# Tuning a nanobody against the RelE toxin

The target was the bacterial addiction module toxin RelE: MRLEWTCPAINDLKSAGDYVAKDNPGAAKHMAERVWEAVEYLADYPNMGRPGRVAQTRELVISGTPFIAVYWVTGGIVQILRILHHARRWP

The starting binder was a 117-residue nanobody: EVQLVESGGGLVQPGRSLTLSCAASGFTVGGAFTGWYRQAPGKQRELVAAIFDGATNYADSVKGRFTISRDNAKNSIYLQMNSLRPEDTALYYCAAIEDFSSDRIYWGQGTQVTVSS

Folding the sequences together gives this model.
Amino acid sequence: MRLEWTCPAINDLKSAGDYVAKDNPGAAKHMAERVWEAVEYLADYPNMGRPGRVAQTRELVISGTPFIAVYWVTGGIVQILRILHHARRWP
Amino acid sequence: EVQLVESGGGLVQPGRSLTLSCAASGFTVGGAFTGWYRQAPGKQRELVAAIFDGATNYADSVKGRFTISRDNAKNSIYLQMNSLRPEDTALYYCAAIEDFSSDRIYWGQGTQVTVSS
Repeated sequence: MRLEWTCPAINDLKSAGDYVAKDNPGAAKHMAERVWEAVEYLADYPNMGRPGRVAQTRELVISGTPFIAVYWVTGGIVQILRILHHARRWP
Repeated sequence: EVQLVESGGGLVQPGRSLTLSCAASGFTVGGAFTGWYRQAPGKQRELVAAIFDGATNYADSVKGRFTISRDNAKNSIYLQMNSLRPEDTALYYCAAIEDFSSDRIYWGQGTQVTVSS
């Protein structure tokens, strides 16, 4: 299955990396790599995330980080919509 | 104040087309998750089509017949409904989620679509 990132999702990852890098540049790089690696698995395992609060979306908790990936599957494509910090998720 | 105002519903014969419009105010549709939901009598509200950052998603029952689109200059979203069937009869709602981390979904009041001979 193909994997595509929306511009908002790319910007989310960049912003998260910039925020972490203020305190620890090495941790920011490691976190970004963890996020990329986890999201890439969705190409092979599109249902591994839980059903999202928004209809037709799913959410992947990214182990070892405070982030989730919000995505959906349409037309044989996994599209990454947002990368959100866990503490900013809706209840 | 966020408002969503739907229009374009009506009574049409099977096989005909309608275009639904949703004018938004109080937020910018271009940065939001927006979509169309419908609710038939005695059924749960279901997502018909959604758009986020140019990416679209459709319910299986409407794929190939319905098209969602967005006009950022008019701050509006549209649903082109072709080849209408009696089972498309429902109250159609425009919906928006400004931020995925928010607990608020904004709804319009709905516009009725009735497909009948």

The site on RelE centred on a sheet carrying Val70, Trp72, Thr74, Gln79, Leu81, Arg82, Leu84 and His85. Around it lay Thr6 to Pro8 at the start of a helix, a loop from Arg53 to Gln56, and a C-terminal tail containing Arg88, Arg89 and Trp90. Both chains are numbered sequentially, without an antibody scheme, and every change was made in the nanobody.

All structures and outcomes here were computed rather than measured, so real binding may differ.

## CDR2 and CDR3 on the sheet

Trial 1 combined Asp53→Val and Phe100→Ser. In CDR2, Asp53 had touched target Pro8 and hydrogen-bonded to the Cys7 backbone, while Phe100 in CDR3 had rested against target Val54, Val70, Arg82 and Trp90. The predicted effect on binding was detrimental, and the starting design stayed. The variant could not be placed reliably. Losing a ring from a largely hydrophobic patch was a plausible cause, though valine also removed a hydrogen-bonding group.

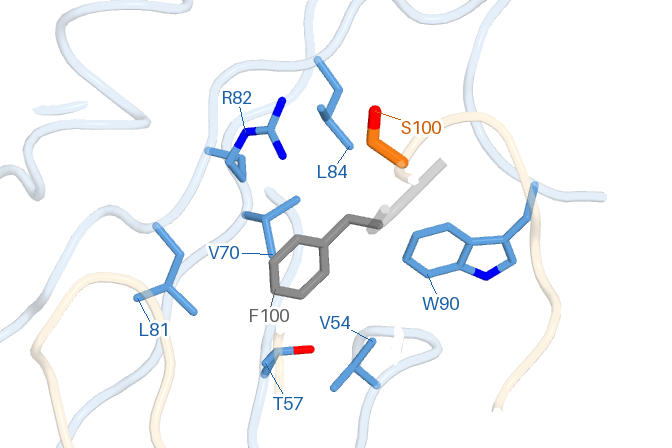
Phe100→Ser, overlaid on the earlier pose, with the old side chain gray, the new one orange, and target residues including Val54, Val70 and Trp90 blue. Each close-up shows one of several predicted models, with close polar atoms joined by dashes; only those that persist from model to model count as bonds in the text.

Trial 2 paired Ala55→Leu with Phe100→Trp. The binder's Ala55, in CDR2, had lain against target Trp72, and Phe100 on the patch around target Val70. The prediction put the effect on binding down as favorable, making this the running best. Leu55 reached target Gln79, while Trp100 covered target Val70, Arg82 and Leu84 and hydrogen-bonded through its backbone to Arg53. The bond to target Cys7 disappeared. The larger ring may have filled the patch better, but neither change was tested alone.

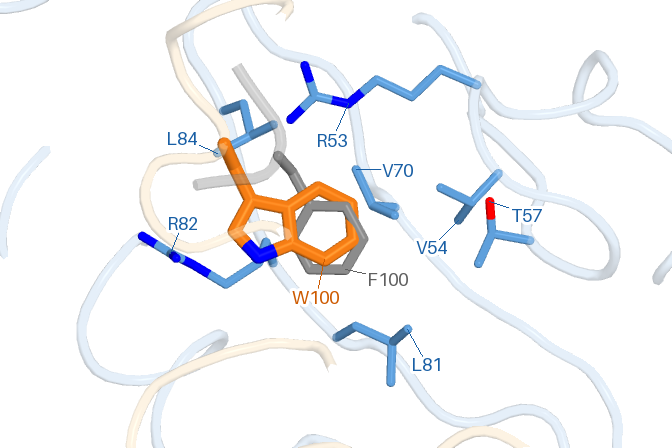
Phe100→Trp among target Arg53, Val70, Arg82 and Leu84.

Trial 3 introduced Asn57→Leu, Asp99→Glu and Trp100→Asp. Asn57 in CDR2 had leaned on target Trp72, Asp99 had grazed target Arg53, and Trp100 had covered the Val70 patch. The bottom line was much poorer predicted binding, with no dependable pose. A small carboxylate on a nonpolar surface seemed the likeliest liability.

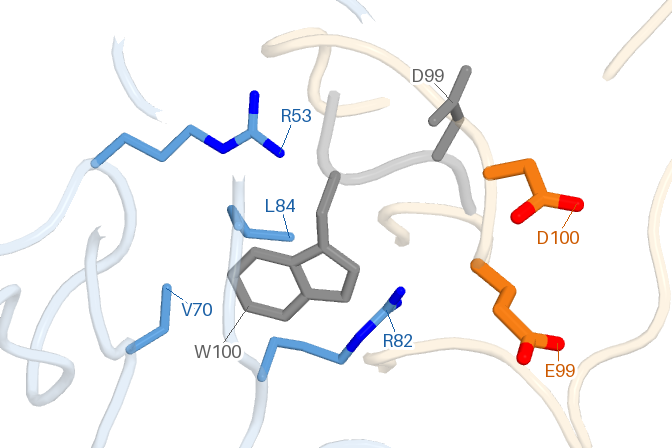
Trp100→Asp and Asp99→Glu, overlaid on the earlier pose, near target Arg53, Val70, Arg82 and Leu84.

## CDR1 and the surface around Trp72

Trial 4 made Phe33→Met, Phe52→Leu and Trp100→Glu. Phe33 in CDR1 had contacted target Val54, Thr57 and Trp72; Phe52 in CDR2 had met target Pro8, Leu81 and Arg82; and Trp100 had shared that arginine. The computed effect on binding was strongly detrimental, and no reliable arrangement emerged. Removing three aromatic side chains while again putting an acid at position 100 probably sacrificed too much nonpolar packing.

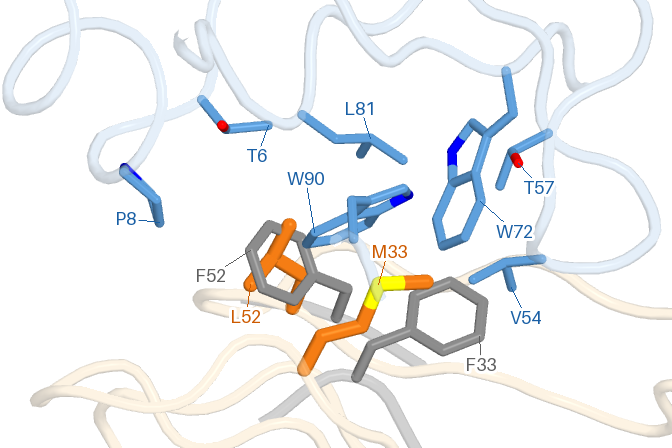
Phe33→Met and Phe52→Leu with target Pro8, Val54, Trp72 and Leu81.

Trial 5 combined Phe33→Asn, Tyr58→Arg and Ser102→Ala. Phe33 had bridged target Val54, Thr57 and Trp72, Tyr58 had brushed target Gln56, and the Ser102 backbone had hydrogen-bonded to target Arg53. The prediction for binding was very unfavorable. The pose was too uncertain to interpret, although asparagine may have been too polar for the surroundings of position 33.

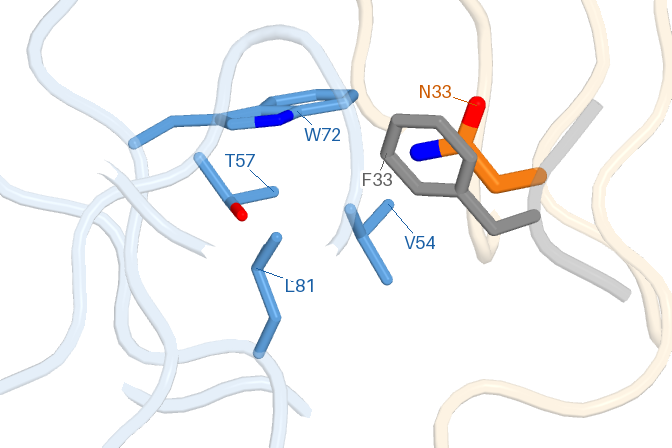
Phe33→Asn beside target Val54, Thr57, Trp72 and Leu81.

## The C-terminal tail and the Arg53 loop

Trial 6, still built on the trial 2 design, made Phe33→Leu, Thr56→Ile and Ser101→Tyr. Phe33 had the same partners as before, Thr56 in CDR2 had skimmed target Trp72 and Thr74, and Ser101 in CDR3 had no consistent partner. The upshot was improved predicted binding, and all three changes were carried forward. Leu33 kept only target Trp72, and Ile56 stayed peripheral. Tyr101 lay against target Leu84, His85 and Trp90 and hydrogen-bonded to the His85 backbone. That new foothold was the most plausible source of the gain, though it was not isolated.

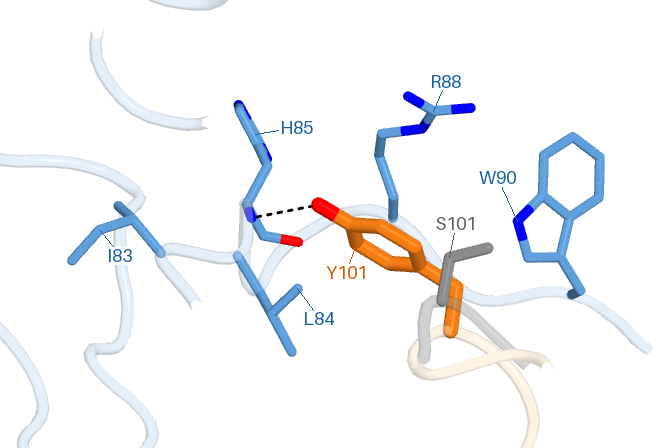
Ser101→Tyr with target Leu84, His85, Arg88 and Trp90.

Trial 7 paired Tyr101→Phe with Asp103→Glu. Tyr101 had held the backbone of target His85, while Asp103 had only fleeting contact with target Arg53 and Arg89. The modelled effect on binding was severely detrimental. Phe101 lay against target Arg88 and Arg89 without a hydrogen bond. Glu103 formed a salt bridge with target Arg53, but Ser102 lost its bond to that residue. The tyrosine hydroxyl may have been positioning CDR3, or the longer acid may have displaced the loop.

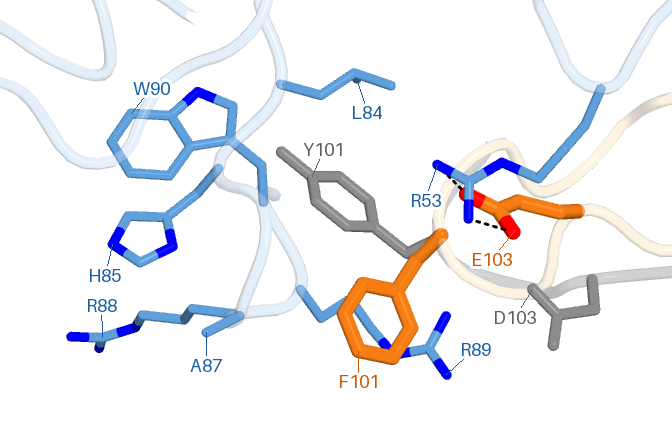
Tyr101→Phe and Asp103→Glu near target Arg53, His85, Arg88 and Arg89.

Trial 8 made Trp100→Tyr and Ser102→Gly. Both old residues had bonded through their backbones to target Arg53, with Trp100 also covering target Val70, Arg82 and Leu84. The prediction rated the pair as highly unfavorable for binding. Both backbone bonds survived, Tyr100 added bonds to target Glu59 and the Arg53 backbone, and Asn57 gained one to target Gln56. However, position 100 left target Arg82, and the binder's Ile105 left target Val54. Lost packing or a floppier loop may have outweighed the new hydrogen bonds, which must compete with water.

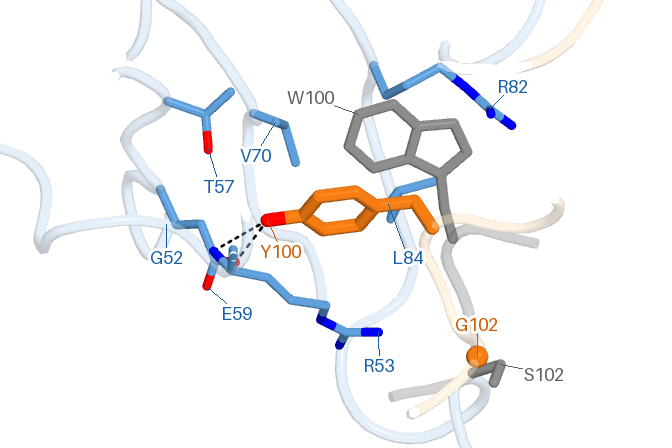
Trp100→Tyr and Ser102→Gly with target Arg53, Glu59, Val70 and Leu84.

Trial 9 combined the reversion Leu55→Ala with Asp103→Gly. Leu55 had touched target Gln79, and Asp103 had hovered by target Arg53 and Arg89. The net result was better predicted binding and a new running best. The binder's Ala55 met target Trp72 and Gln79, Asp53 touched target Thr6 and recovered the Cys7 bond, and Asn57 bonded to target Thr74. Trp100 gave up target Arg53 and Leu84, and Tyr101 its packing against target His85. The smaller residue perhaps let CDR2 settle closer, while glycine may have relaxed CDR3.

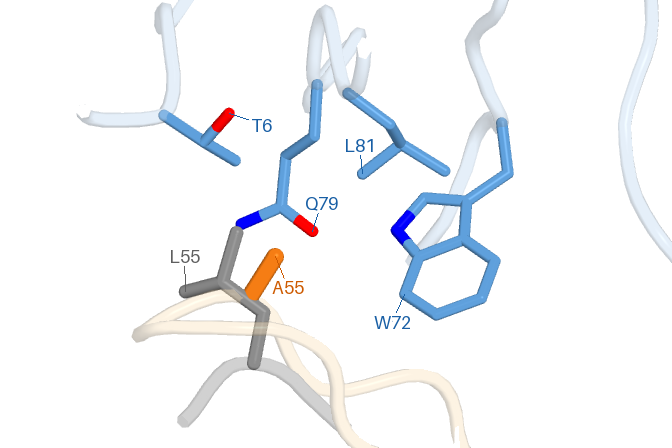
Leu55→Ala beside target Thr6, Trp72, Gln79 and Leu81.

Trial 10 introduced Leu33→Ile, Tyr101→Gly and Ser102→Arg. Leu33 had contacted target Trp72, and Ser102 had grazed target Arg53 and Arg89. Tyr101 by now lay against target Leu84, Arg88 and Arg89, bonding to the backbones of His85, Arg88 and Trp90. The expected effect on binding was detrimental. Ile33 kept its partner, but Gly101 and Arg102 made only glancing contacts. The binder's Asp99 lost a salt bridge to target Arg89, although framework Tyr37 gained a bond to target Gln56. Releasing the tail was the probable cost.

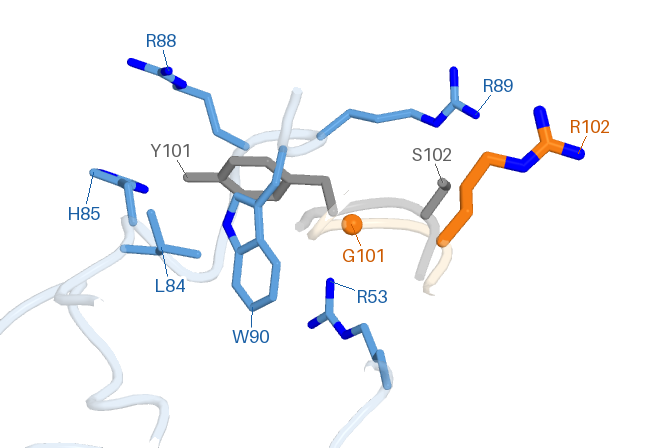
Tyr101→Gly and Ser102→Arg near target Arg53, Leu84, Arg88, Arg89 and Trp90.

## The helix edge and the flanks of CDR3

Trial 11 made Leu33→Ile, Asp53→Glu and Gly103→Arg. Leu33 had rested on target Trp72, Asp53 had bonded to target Cys7 between Thr6 and Pro8, and Gly103 had skirted target Arg53 and Val54. The prediction marked the effect on binding as strongly unfavorable. Glu53 kept only target Pro8, Ile33 loosened, and Asn57 lost its bond to target Thr74. Arg103 pressed against target Arg53, bringing like charges together. That repulsion and an overlong acid at the helix start probably outweighed new contacts with target Ala55 and Trp72.

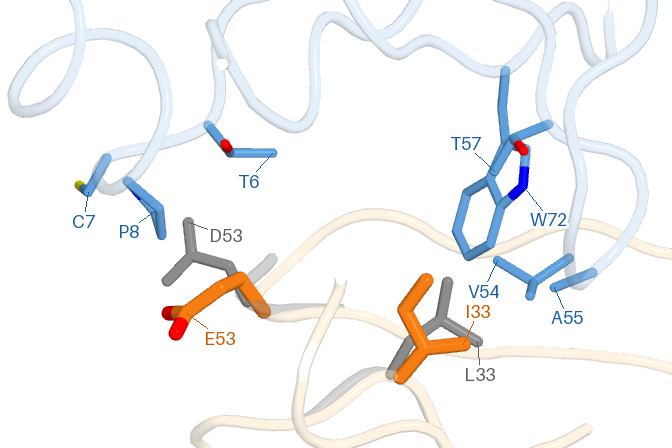
Asp53→Glu and Leu33→Ile with target Thr6, Cys7, Pro8, Val54 and Trp72.

Trial 12 paired Phe52→Trp with Tyr58→Lys. Phe52 had sat among target Pro8, Leu81 and Arg82, while Tyr58 had just reached target Thr74. On balance, predicted binding was about the same, and neither change was kept. Trp52 retained the old partners, added target Thr6 and bonded to the Leu81 backbone, while Lys58 stayed marginal. The binder's Asp53 and Ala55 lost target Thr6 and Trp72 respectively, so the bigger ring may simply have gained at its neighbours' expense.

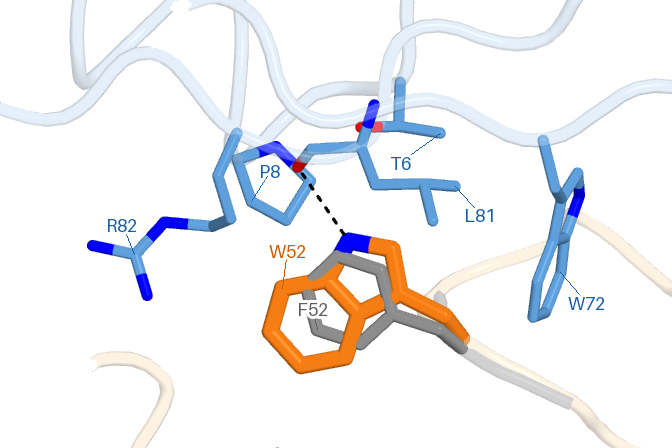
Phe52→Trp among target Thr6, Pro8, Trp72, Leu81 and Arg82.

Trial 13 combined Gly103→His and Ile105→Val in CDR3. Gly103 had lightly touched target Arg53 and Val54, and Ile105 target Ala55. The computed effect on binding was detrimental. His103 only brushed target Arg53, and Val105 had no lasting contact. These small differences did not explain the result, although a preference for glycine's flexibility at position 103 would fit.

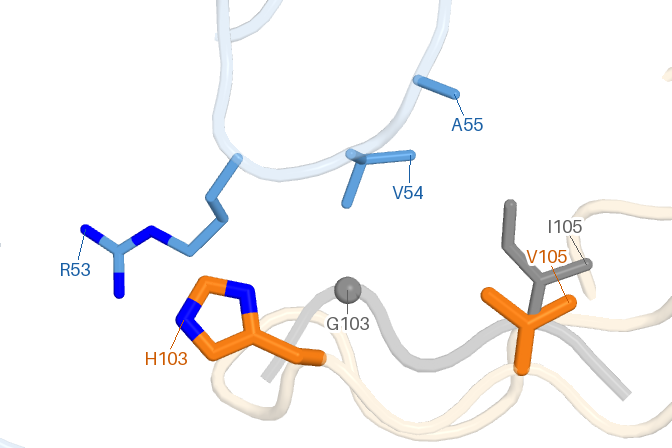
Gly103→His and Ile105→Val beside target Arg53, Val54 and Ala55.

Trial 14 made Thr34→Val and Ile97→Val. Thr34 in CDR1 had no regular contact with RelE, and Ile97 in CDR3 had leaned on target Val54. The prediction showed essentially no effect on binding, so the running best stood. Val97 still reached target Val54 and Val34 stayed out of the interface, suggesting that the extra carbon of isoleucine mattered little.

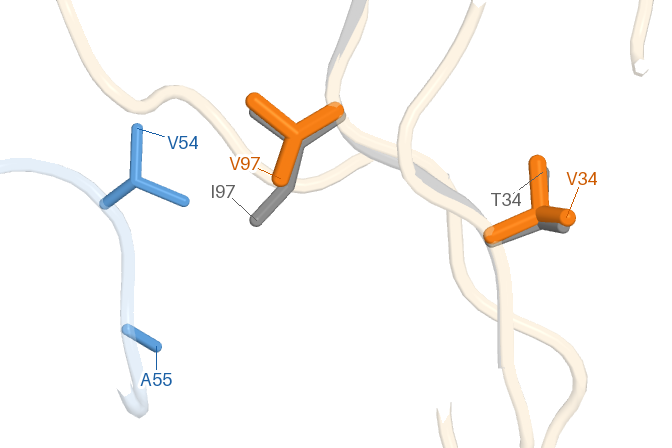
Ile97→Val and Thr34→Val with target Val54 and Ala55.

Trial 15 paired Ile51→Val with Ser102→Arg. Ile51 in CDR2 had grazed target Trp72, and Ser102 target Arg53 and Arg89. The bottom line was poorer predicted binding. Val51 behaved like its predecessor, and Arg102 found no stable partner. The Tyr101 backbone gained a bond to target Arg53, but Asp99 lost its salt bridge to target Arg89, as in trial 10. An extra positive charge may have been unwelcome beside this arginine-rich surface.

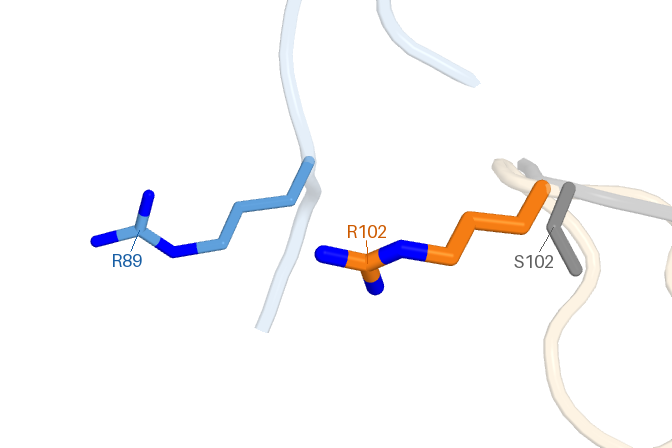
Ser102→Arg near target Arg89.

## The patch between Pro8 and Leu81

Trial 16 combined Phe52→Trp and Tyr101→Met. Phe52 had met target Pro8, Leu81 and Arg82, and Tyr101 had bonded along the backbone of the target's tail. The modelled effect on binding was sharply detrimental. Trp52 sat much as in trial 12, also touching target Trp72, whereas Met101 contacted only target Arg53 and Leu84, without hydrogen bonds. Since Trp52 had been tolerated earlier, losing the tyrosine was the likelier cause.

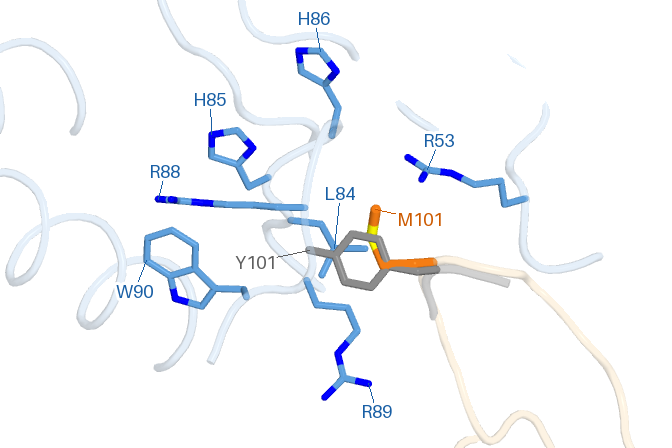
Tyr101→Met with target Arg53, Leu84, His85, Arg88 and Trp90.

Trial 17 made Phe52→Gln and Asp53→Ser. Both old residues had touched target Pro8, with Phe52 extending to target Leu81 and Arg82, and Asp53 to target Thr6 and Cys7. The prediction for binding came out very unfavorable. Gln52 bonded to the backbone of target Leu81 but lost Arg82, Ser53 kept only target Pro8, and Trp100 shifted from target Leu81 to Leu84. Either the ring or the acid may have been missed, as aspartate suits the exposed backbone amides at the start of a helix.

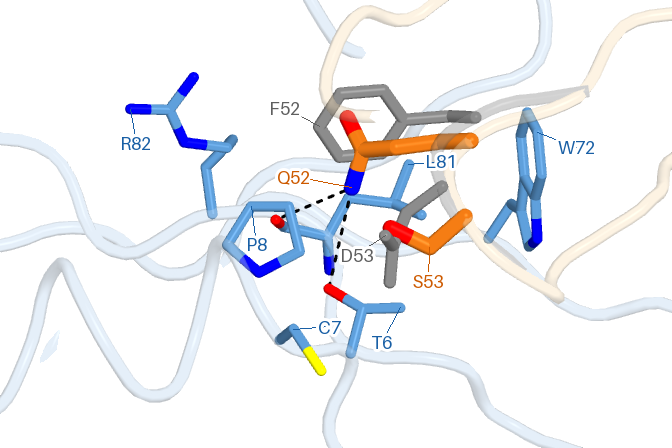
Phe52→Gln and Asp53→Ser among target Cys7, Pro8, Leu81 and Arg82.

Trial 18 paired Phe52→Asp with Ile97→Val. Phe52 had covered target Pro8, Leu81 and Arg82, and Ile97 target Val54. The upshot was far poorer predicted binding. Asp52 retained only target Leu81, Asp53 lost target Thr6, and Trp100 again slid toward target Leu84. Val97 kept its contact and had been tolerated in trial 14, which pointed to the replacement of a ring by a charge on a nonpolar patch.

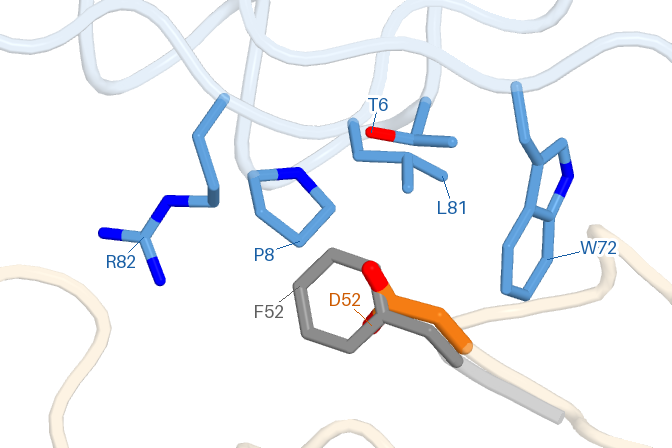
Phe52→Asp with target Pro8, Trp72, Leu81 and Arg82.

## The whole interface

The best design overall came from trial 9. It carried Phe33→Leu, Thr56→Ile, Phe100→Trp, Ser101→Tyr and Asp103→Gly, had a confidently modelled interface, and was predicted to bind far better than the start.

Its sequence was: EVQLVESGGGLVQPGRSLTLSCAASGFTVGGALTGWYRQAPGKQRELVAAIFDGAINYADSVKGRFTISRDNAKNSIYLQMNSLRPEDTALYYCAAIEDWYSGRIYWGQGTQVTVSS

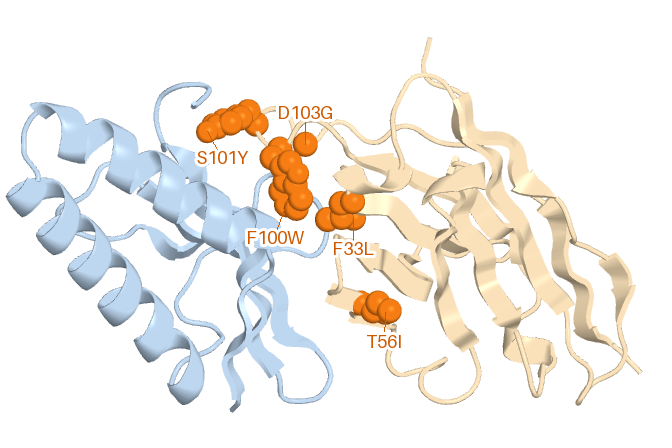
The final complex, with RelE pale blue, the nanobody pale orange, and side chains that differ from the start as orange spheres.

The predictions favored a binder built around three aromatic side chains. Position 52 suited phenylalanine, or apparently tryptophan, against target Pro8, Leu81 and Arg82. Position 100 did best as tryptophan over target Val54, Val70, Leu81 and Arg82. Position 101 did best as tyrosine, which could both pack against the tail and hydrogen-bond to its backbone.

Around that core, the favored design placed Asp53 at the backbone of target Cys7, Asn57 at target Thr74 and Asp99 at target Arg89. Modest nonpolar side chains served at binder positions 33 and 55 against target Trp72, and at 97 against target Val54, with glycine at 103. The predictions disfavored variants with small or acidic residues in place of the rings, a substitute for Asp53, or arginine at 102 or 103, though these changes always came with others. Extra hydrogen bonds or salt bridges did not rescue predicted binding when the aromatic contacts were disturbed.